# Side-chain substitutions in a minibinder against a DUF4440 domain-containing protein

The site on this DUF4440 domain-containing protein from Gammaproteobacteria poses a mixed chemical problem. A binder has to cover a helical surface of small and aliphatic residues while accommodating the amides, charged side chains and strand backbone around it, all of which pay a price for losing water.

Target sequence: MVLEATLVGLEQALLNQQIRSDAAALQRLLADDFLEFGASGRVWRKMEVIDALLHETFTPRALHDCQVRLLADEVAQVTYTCVGQTPTLRSSIWRRSDDGWQMVFHQGTPTRAERVTT

Starting minibinder, 65 residues: MPKRYSDMSEEEKKKLVREFAKLMAEDQYGPGGYEKASPSDRKLFAIAAENALKWLYGDENFSFD

The predicted pose of the binder on its target:
Amino acid sequence: MVLEATLVGLEQALLNQQIRSDAAALQRLLADDFLEFGASGRVWRKMEVIDALLHETFTPRALHDCQVRLLADEVAQVTYTCVGQTPTLRSSIWRRSDDGWQMVFHQGTPTRAERVTT
Amino acid sequence: MPKRYSDMSEEEKKKLVREFAKLMAEDQYGPGGYEKASPSDRKLFAIAAENALKWLYGDENFSFD
Repeated sequence: MVLEATLVGLEQALLNQQIRSDAAALQRLLADDFLEFGASGRVWRKMEVIDALLHETFTPRALHDCQVRLLADEVAQVTYTCVGQTPTLRSSIWRRSDDGWQMVFHQGTPTRAERVTT
Repeated sequence: MPKRYSDMSEEEKKKLVREFAKLMAEDQYGPGGYEKASPSDRKLFAIAAENALKWLYGDENFSFD
């Protein structure tokens, strides 16, 4: 499905070094009411996340089992397992508006270093 | 068996990425959205389109490489 592939593409773009260092792209992809519950337990808002990403030392990640669920006509959930420094389960909510799809919520949950299977 | 993205030629990949990026831009901004997009937006759509194609054509599961 083109819609599901679009959301997967946008989610993974936020893990791409070129996008994570591009303030304009980050502003476009994150909703103004963006909220994140980080894997460390910290709560992040849009400006805090953008500032942190622009100052990070990038480390590559691997993604597994990326899935999309359409929760409503203009609301979708993307879930996956992210493996980098610490394996985490990830869930994002995307909302479509006149500005296109933007991420409104992201949550990371630490997991044991086991692969999530279907 | 379905063709994997990594099995495509570089020319085929470039063509598909360009076509999907146009579809994504039109979904976001309406007809002509890709042509109206800034260079920054076109870069974003190209990156996202390639990610989407990898997922559609089965390569997403090889991220251990």

All structures and binding outcomes here are predictions drawn from a computed interface, and none is measured.

In the starting design, binder helix 2 lays L44, I47, A48, N51, A52, W55 and L56 along the target's helical surface, while its D41 pairs with target R28. Binder helix 1 contributes F20, M24, D27 and Q28. Each mutant is made from, and compared with, the best design so far, called the incumbent.

## The two helices

D27E, in helix 1 of the binder, is predicted to favor binding to the target. Aspartate already makes a salt bridge and a backbone hydrogen bond with target R96. Glutamate keeps both, adds a hydrogen bond to target W101, and rests against target L3, T6 and W101. Binder Q28 also gains contact with that tryptophan. The extra methylene probably supplies reach and packing surface without sacrificing the charge. D27E is carried forward.

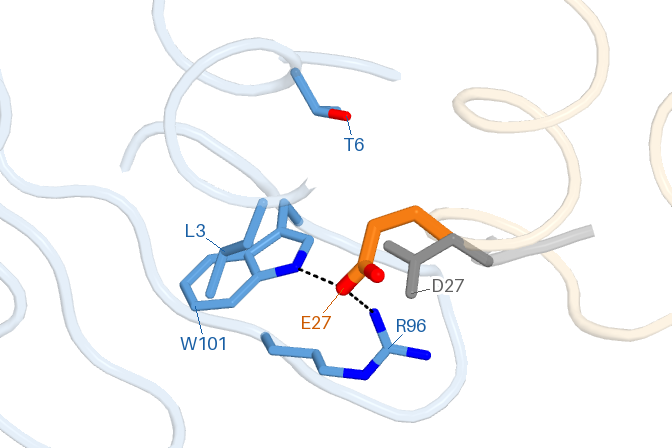
D27E with target L3, T6, R96 and W101, showing the old side chain in gray, the new one in orange and target residues in blue. Only one of the repeated predictions is pictured each time, with dashes for its possible hydrogen bonds; some don't hold up in repeat predictions, and the text doesn't count them.

The F20E/I47M/F62V mutant's predicted binding parallels that of the incumbent, which stays. E20 gives up the ring's contact with target A5, while M47 covers the same target residues as isoleucine: A13, N16, Q18 and I19. In the binder's strand, V62 trades packing against target A62 for a main-chain hydrogen bond with target L63, and binder F64 gains another with target R61. Gains and losses may cancel.

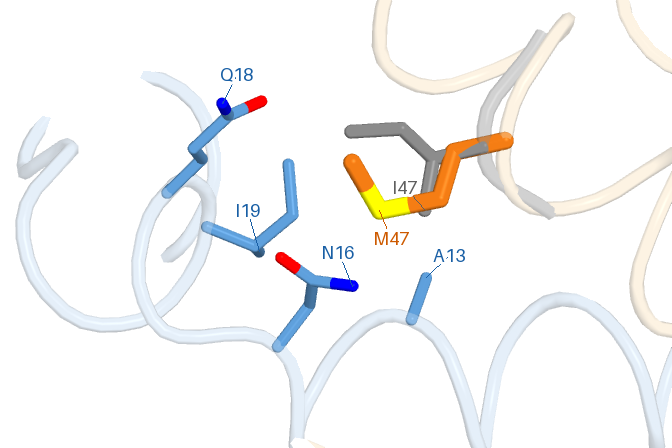
I47M with target A13, N16, Q18 and I19.

Modeled next is Q28S/Y29Q/S40Y, and it appears to impair binding severely. In the incumbent, Q28 lies against target L10, G100 and W101 and hydrogen-bonds to the tryptophan's backbone. Binder Y29 grazes target R28 and D99, and binder S40 hydrogen-bonds to target D22. The mutant cannot be placed reliably on the target, so its contacts are unknown. Lost reach at position 28 and added bulk at position 40 are both plausible causes.

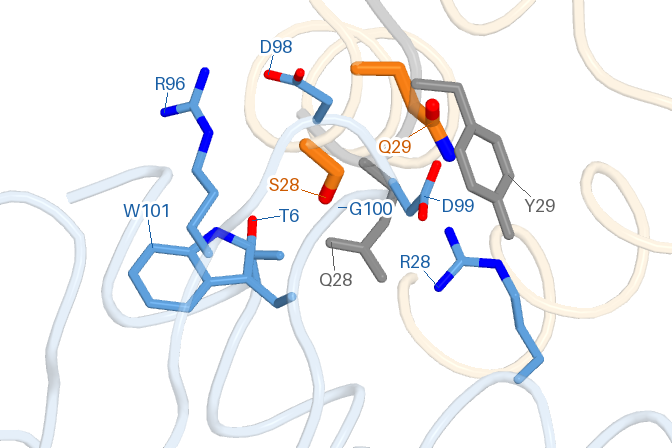
Q28S and Y29Q with target T6, R28, R96, D98, D99, G100 and W101.

The model suggests that A48L greatly hinders recognition of the target. Alanine sits in the middle of helix 2, against target G9 and L10. Leucine keeps these neighbors and reaches target A13, but binder E27 loses its packing with target W101, binder S40 its hydrogen bond to target D22, and binder D41 its packing with target R28. Such scattered losses suggest that the larger side chain props the surfaces apart.

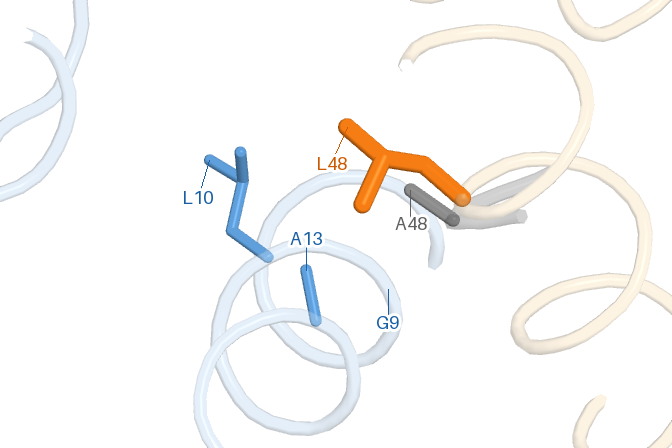
A48L with target G9, L10 and A13.

## The strand and the helical faces

For F62L, the prediction is probably no real difference in affinity. Phenylalanine in the binder's strand touches target A62, whereas leucine meets target Q12 and forms a main-chain hydrogen bond with target L63. The exchange seems even, implying that the aromatic ring is dispensable. The incumbent keeps F62.

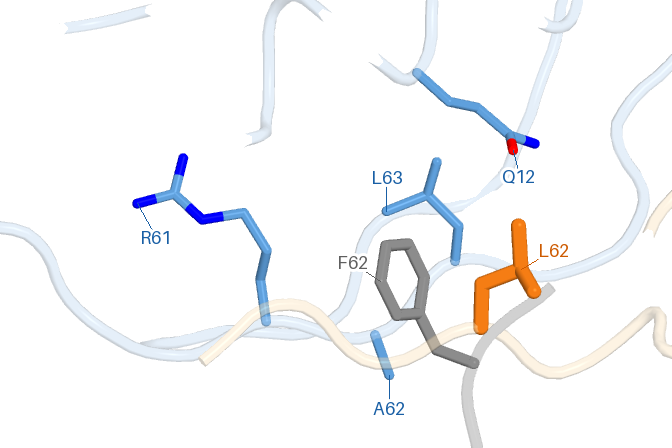
F62L with target Q12, R61, A62 and L63.

F20D/L23G/A52E, spanning both binder helices, is predicted to disfavor binding strongly. F20 and A52 originally meet target A5, and binder L23 meets target V2. No dependable bound arrangement emerges for the mutant. Carboxylates are costly to bury against nonpolar residues, and glycine can destabilize a helix, but the damage cannot be assigned to any one substitution.

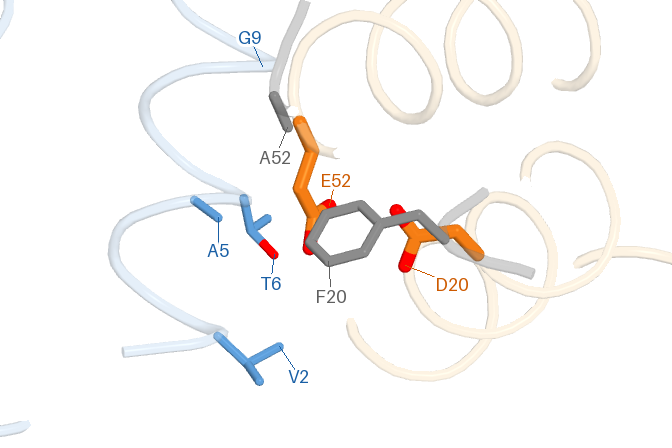
A52E and F20D with target V2, A5, T6 and G9.

The D41T mutant's computed binding falls far below the incumbent's. Aspartate, early in helix 2, forms a salt bridge with target R28. Threonine still touches that arginine but offers a hydrogen bond in place of the ion pair. Elsewhere, binder E27 loses its packing with target W101, and binder Y29 gains contact with target D99. The lost charge, the β-branched side chain in a helix and a shifted fit are all candidate explanations, which this mutant does not separate.

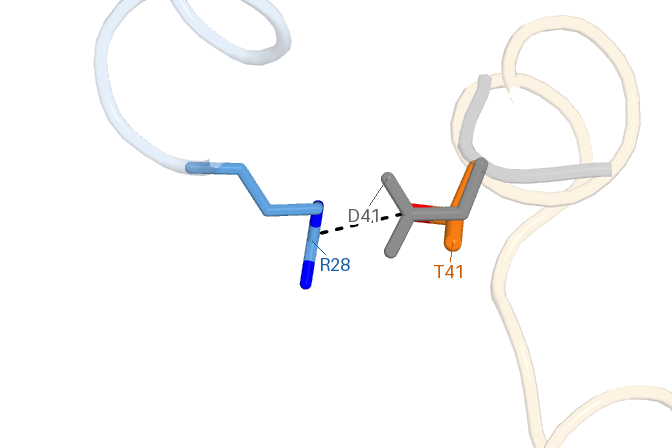
D41T with target R28.

When K43G is modeled, it appears to leave binding unaffected. Lysine in helix 2 hydrogen-bonds to target Q18, and glycine makes no lasting contact. A bond from a flexible side chain may be worth little when water can replace it. The substitution is not retained.

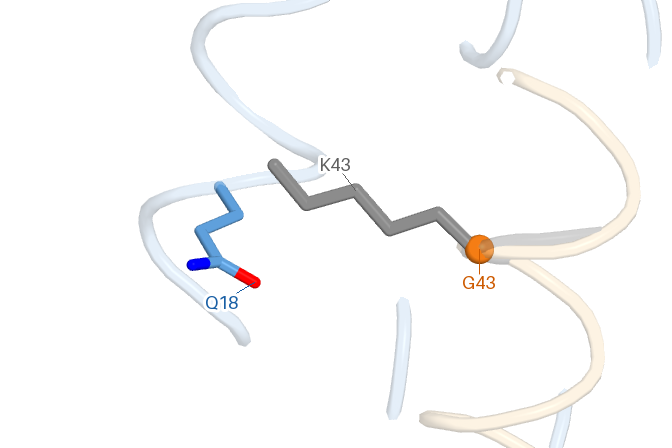
K43G with target Q18.

The model indicates that M24F/D41L/A52R sharply hinders recognition. It replaces the methionine against target T6, the aspartate paired with target R28 and the alanine against target A5. The resulting complex is too uncertain for its contacts to be read. Crowding by phenylalanine or arginine is a reasonable inference, though neither is tested alone.

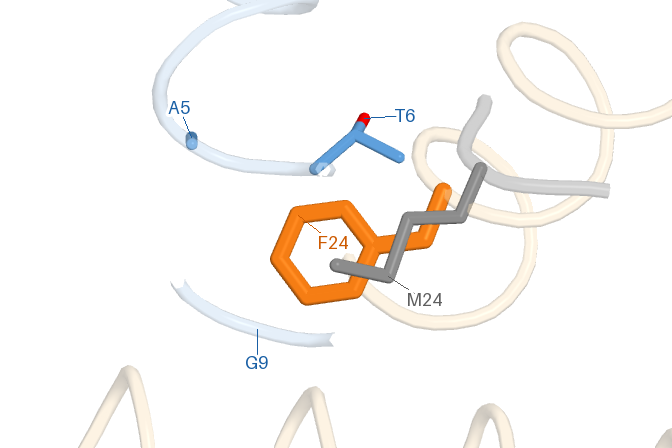
M24F with target A5, T6 and G9.

The computed verdict on I47Y is probably no real change in affinity. Tyrosine stays against target N16, Q18 and I19 but leaves target A13, while binder K43 gains a salt bridge with target D22. Together with the earlier methionine, this suggests that the partly polar patch accepts large side chains of several shapes. The incumbent keeps I47.

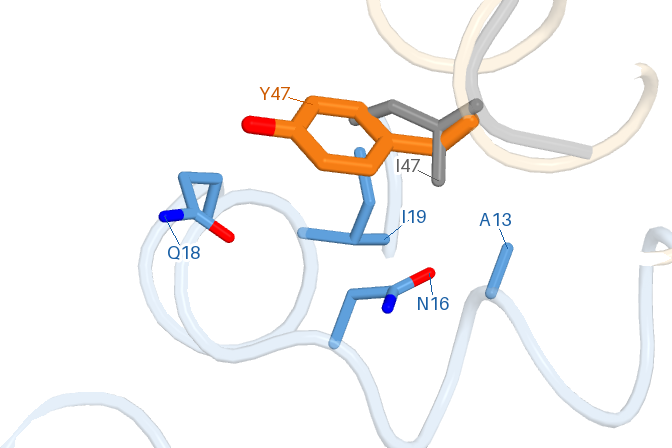
I47Y with target A13, N16, Q18 and I19.

## The strand and helix 1

S63I, within the binder's strand, is predicted to favor binding. Serine has no persistent partner on the target. Isoleucine nestles among target Q12, L15, N16 and L63, and its main chain hydrogen-bonds with that of target R61. Binder N51 gains a hydrogen bond to target N16, although binder E27 loses its packing with target W101. A β-branched hydrophobic residue suits a strand, and here it probably both covers nonpolar surface and steadies backbone pairing. S63I joins D27E in the incumbent.

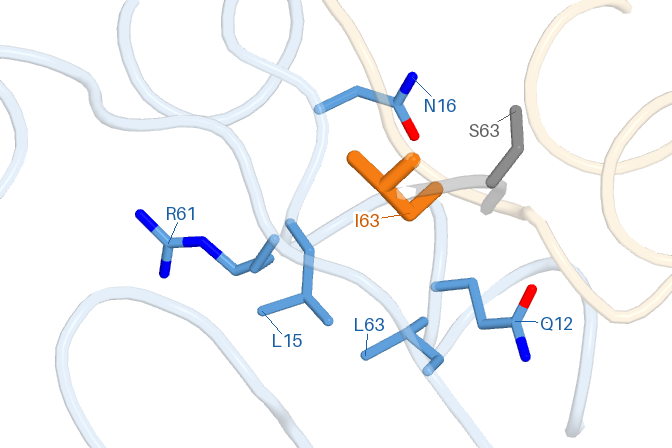
S63I, with the old binder laid onto the new pose, beside target Q12, L15, N16, R61 and L63.

In predicted binding, the F20Q/M24I/Y29L mutant outperforms the incumbent. Q20 only brushes target A5, where phenylalanine packed. Binder I24 keeps methionine's contact with target T6 but not with target G9, and binder L29 keeps a faint contact with target R28 but not with target D99. Meanwhile, binder E27 regains its packing with target W101. Helix 1 may settle better, but the thinner local contacts do not explain the gain. All three substitutions are carried forward as a set.

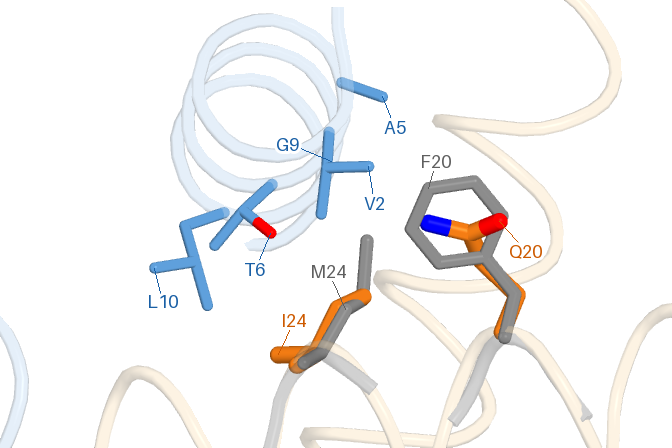
M24I and F20Q with target V2, A5, T6, G9 and L10.

## The center and periphery of the helical interface

As modeled, A48F appears to impair binding severely. Unlike alanine, the ring does not sit on target G9, and it lies instead against target L10, A13 and L29. Some new contacts form elsewhere, but binder Q28 loses target L10, binder S40 its bond to target D22, and binder D41 its packing with target R28. The resemblance to A48L supports the inference that close approach depends on a small residue here.

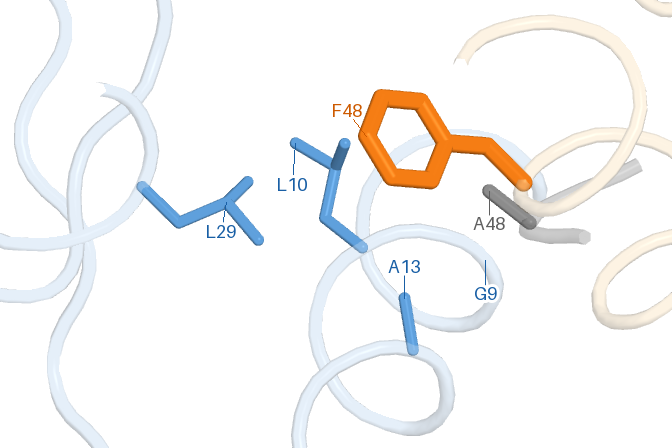
A48F with target G9, L10, A13 and L29.

The model suggests that D41G does not appreciably affect recognition, and the incumbent stands. Glycine gives up both the salt bridge and the packing with target R28, and binder I63 loses contact with target F58. The ion pair is thus dispensable in this background. The D41T penalty may reflect threonine's own shape or the earlier background more than the missing charge.

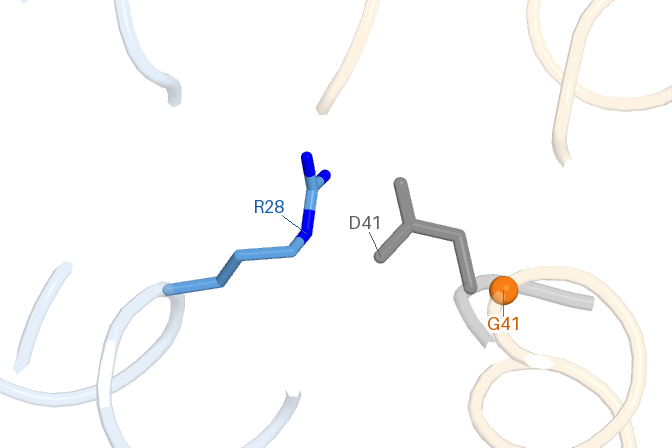
D41G with target R28.

For K15A, the expectation is probably no real difference in affinity. Neither lysine nor alanine at this helix 1 position engages the target consistently, which fits the neutral result. K15 stays.

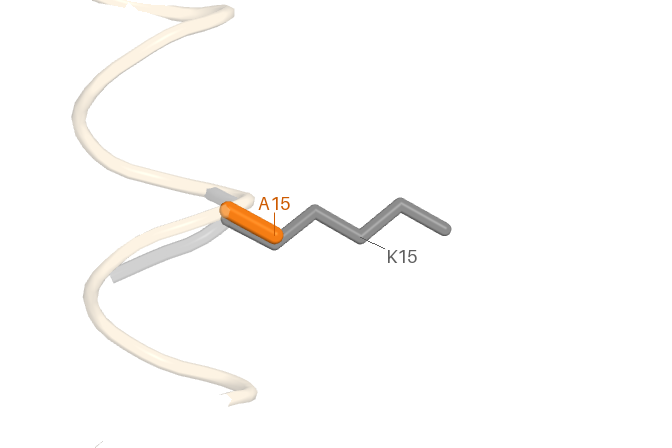
K15A, with no target residue near enough to be drawn.

## The helix ends

Q28L/L29Q/W55M in the binder is predicted to disfavor binding strongly. L28 still touches target L10 and W101, but loses target G100 and the hydrogen bond to the tryptophan's backbone. Binder Q29 drops a faint contact with target R28. Binder W55 spans target M1, E4, A5 and V8 and hydrogen-bonds to the backbone of target C66, whereas methionine reaches only target V8. Binder E27 and I47 also shed contacts. Losing the broad, hydrogen-bonding indole is a plausible contributor, though its effect is not isolated.

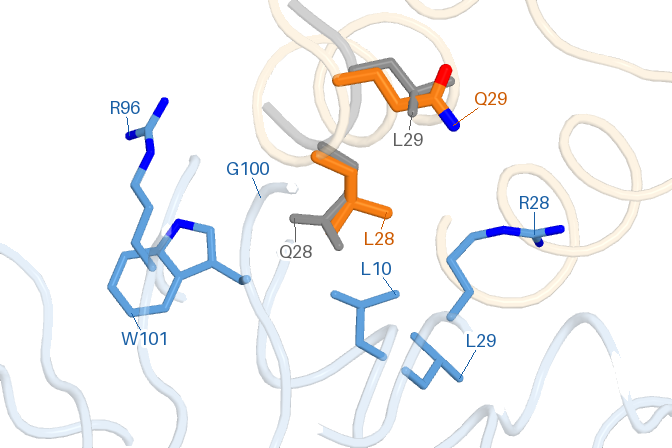
Q28L and L29Q with target L10, R28, L29, R96, G100 and W101.

The Q28M mutant's predicted binding matches that of the incumbent, which is kept. Methionine preserves glutamine's packing with target L10, G100 and W101 without its hydrogen bond. Binder E27 loses its salt bridge to target R96 and its packing with target W101, and binder S40 its bond to target D22, at no evident net cost. A long side chain that fills the space may matter more at position 28 than the amide does.

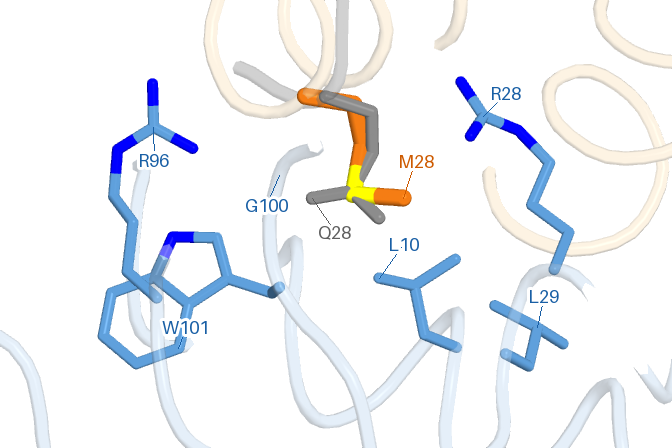
Q28M with target L10, R28, L29, R96, G100 and W101.

In the modeled complex, L56V appears to leave binding unchanged. Leucine, late in helix 2, lies against target M1 and A5, while the shorter valine only skims the latter. Packing also lapses between binder D41 and target R28, and between binder F64 and target P60. These contacts seem to contribute little, and L56 remains.

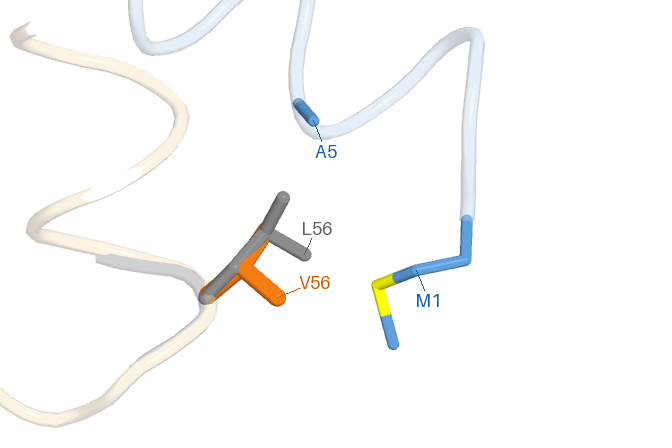
L56V with target M1 and A5.

## The whole interface

The best design overall carries F20Q/M24I/D27E/Y29L/S63I. Its interface is modeled with confidence, and its predicted binding is far better than that of the starting design.

Final sequence: MPKRYSDMSEEEKKKLVREQAKLIAEEQLGPGGYEKASPSDRKLFAIAAENALKWLYGDENFIFD

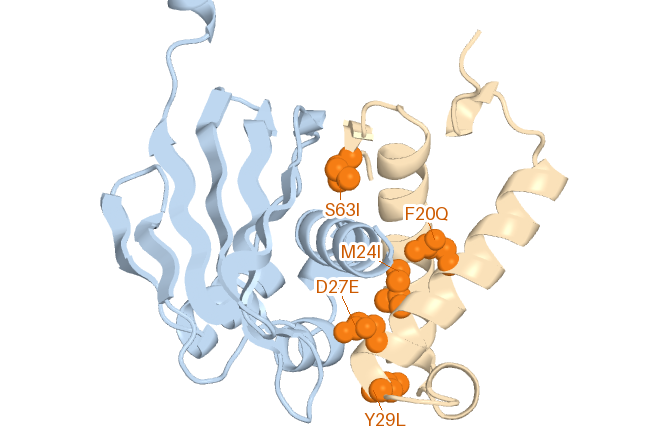
The whole final complex, with the target in pale blue, the binder in pale orange and the side chains that differ from the start as orange spheres.

The predictions favor a binder whose helix 2 lies close against the target, with longer side chains reaching in from helix 1 and the strand. Single substitutions support alanine at position 48, over target G9 and L10; glutamate at 27, reaching target R96 and W101; and isoleucine at 63, combining nonpolar packing with backbone pairing. Glutamine or methionine serves at 28. Binder Q20, I24 and L29 are favored only as a group, and the case for keeping a small A52 and a broad W55 likewise rests on combined mutants. Binder L44 and N51 contact the target in both the starting and final designs but are never varied.

Binder positions 15, 43, 47, 56 and 62 tolerate the replacements tried without a predicted gain. The predictions argue against threonine at 41, although glycine is tolerated there. They argue most consistently against bulk at 48, where new local contacts come at the expense of others across the interface.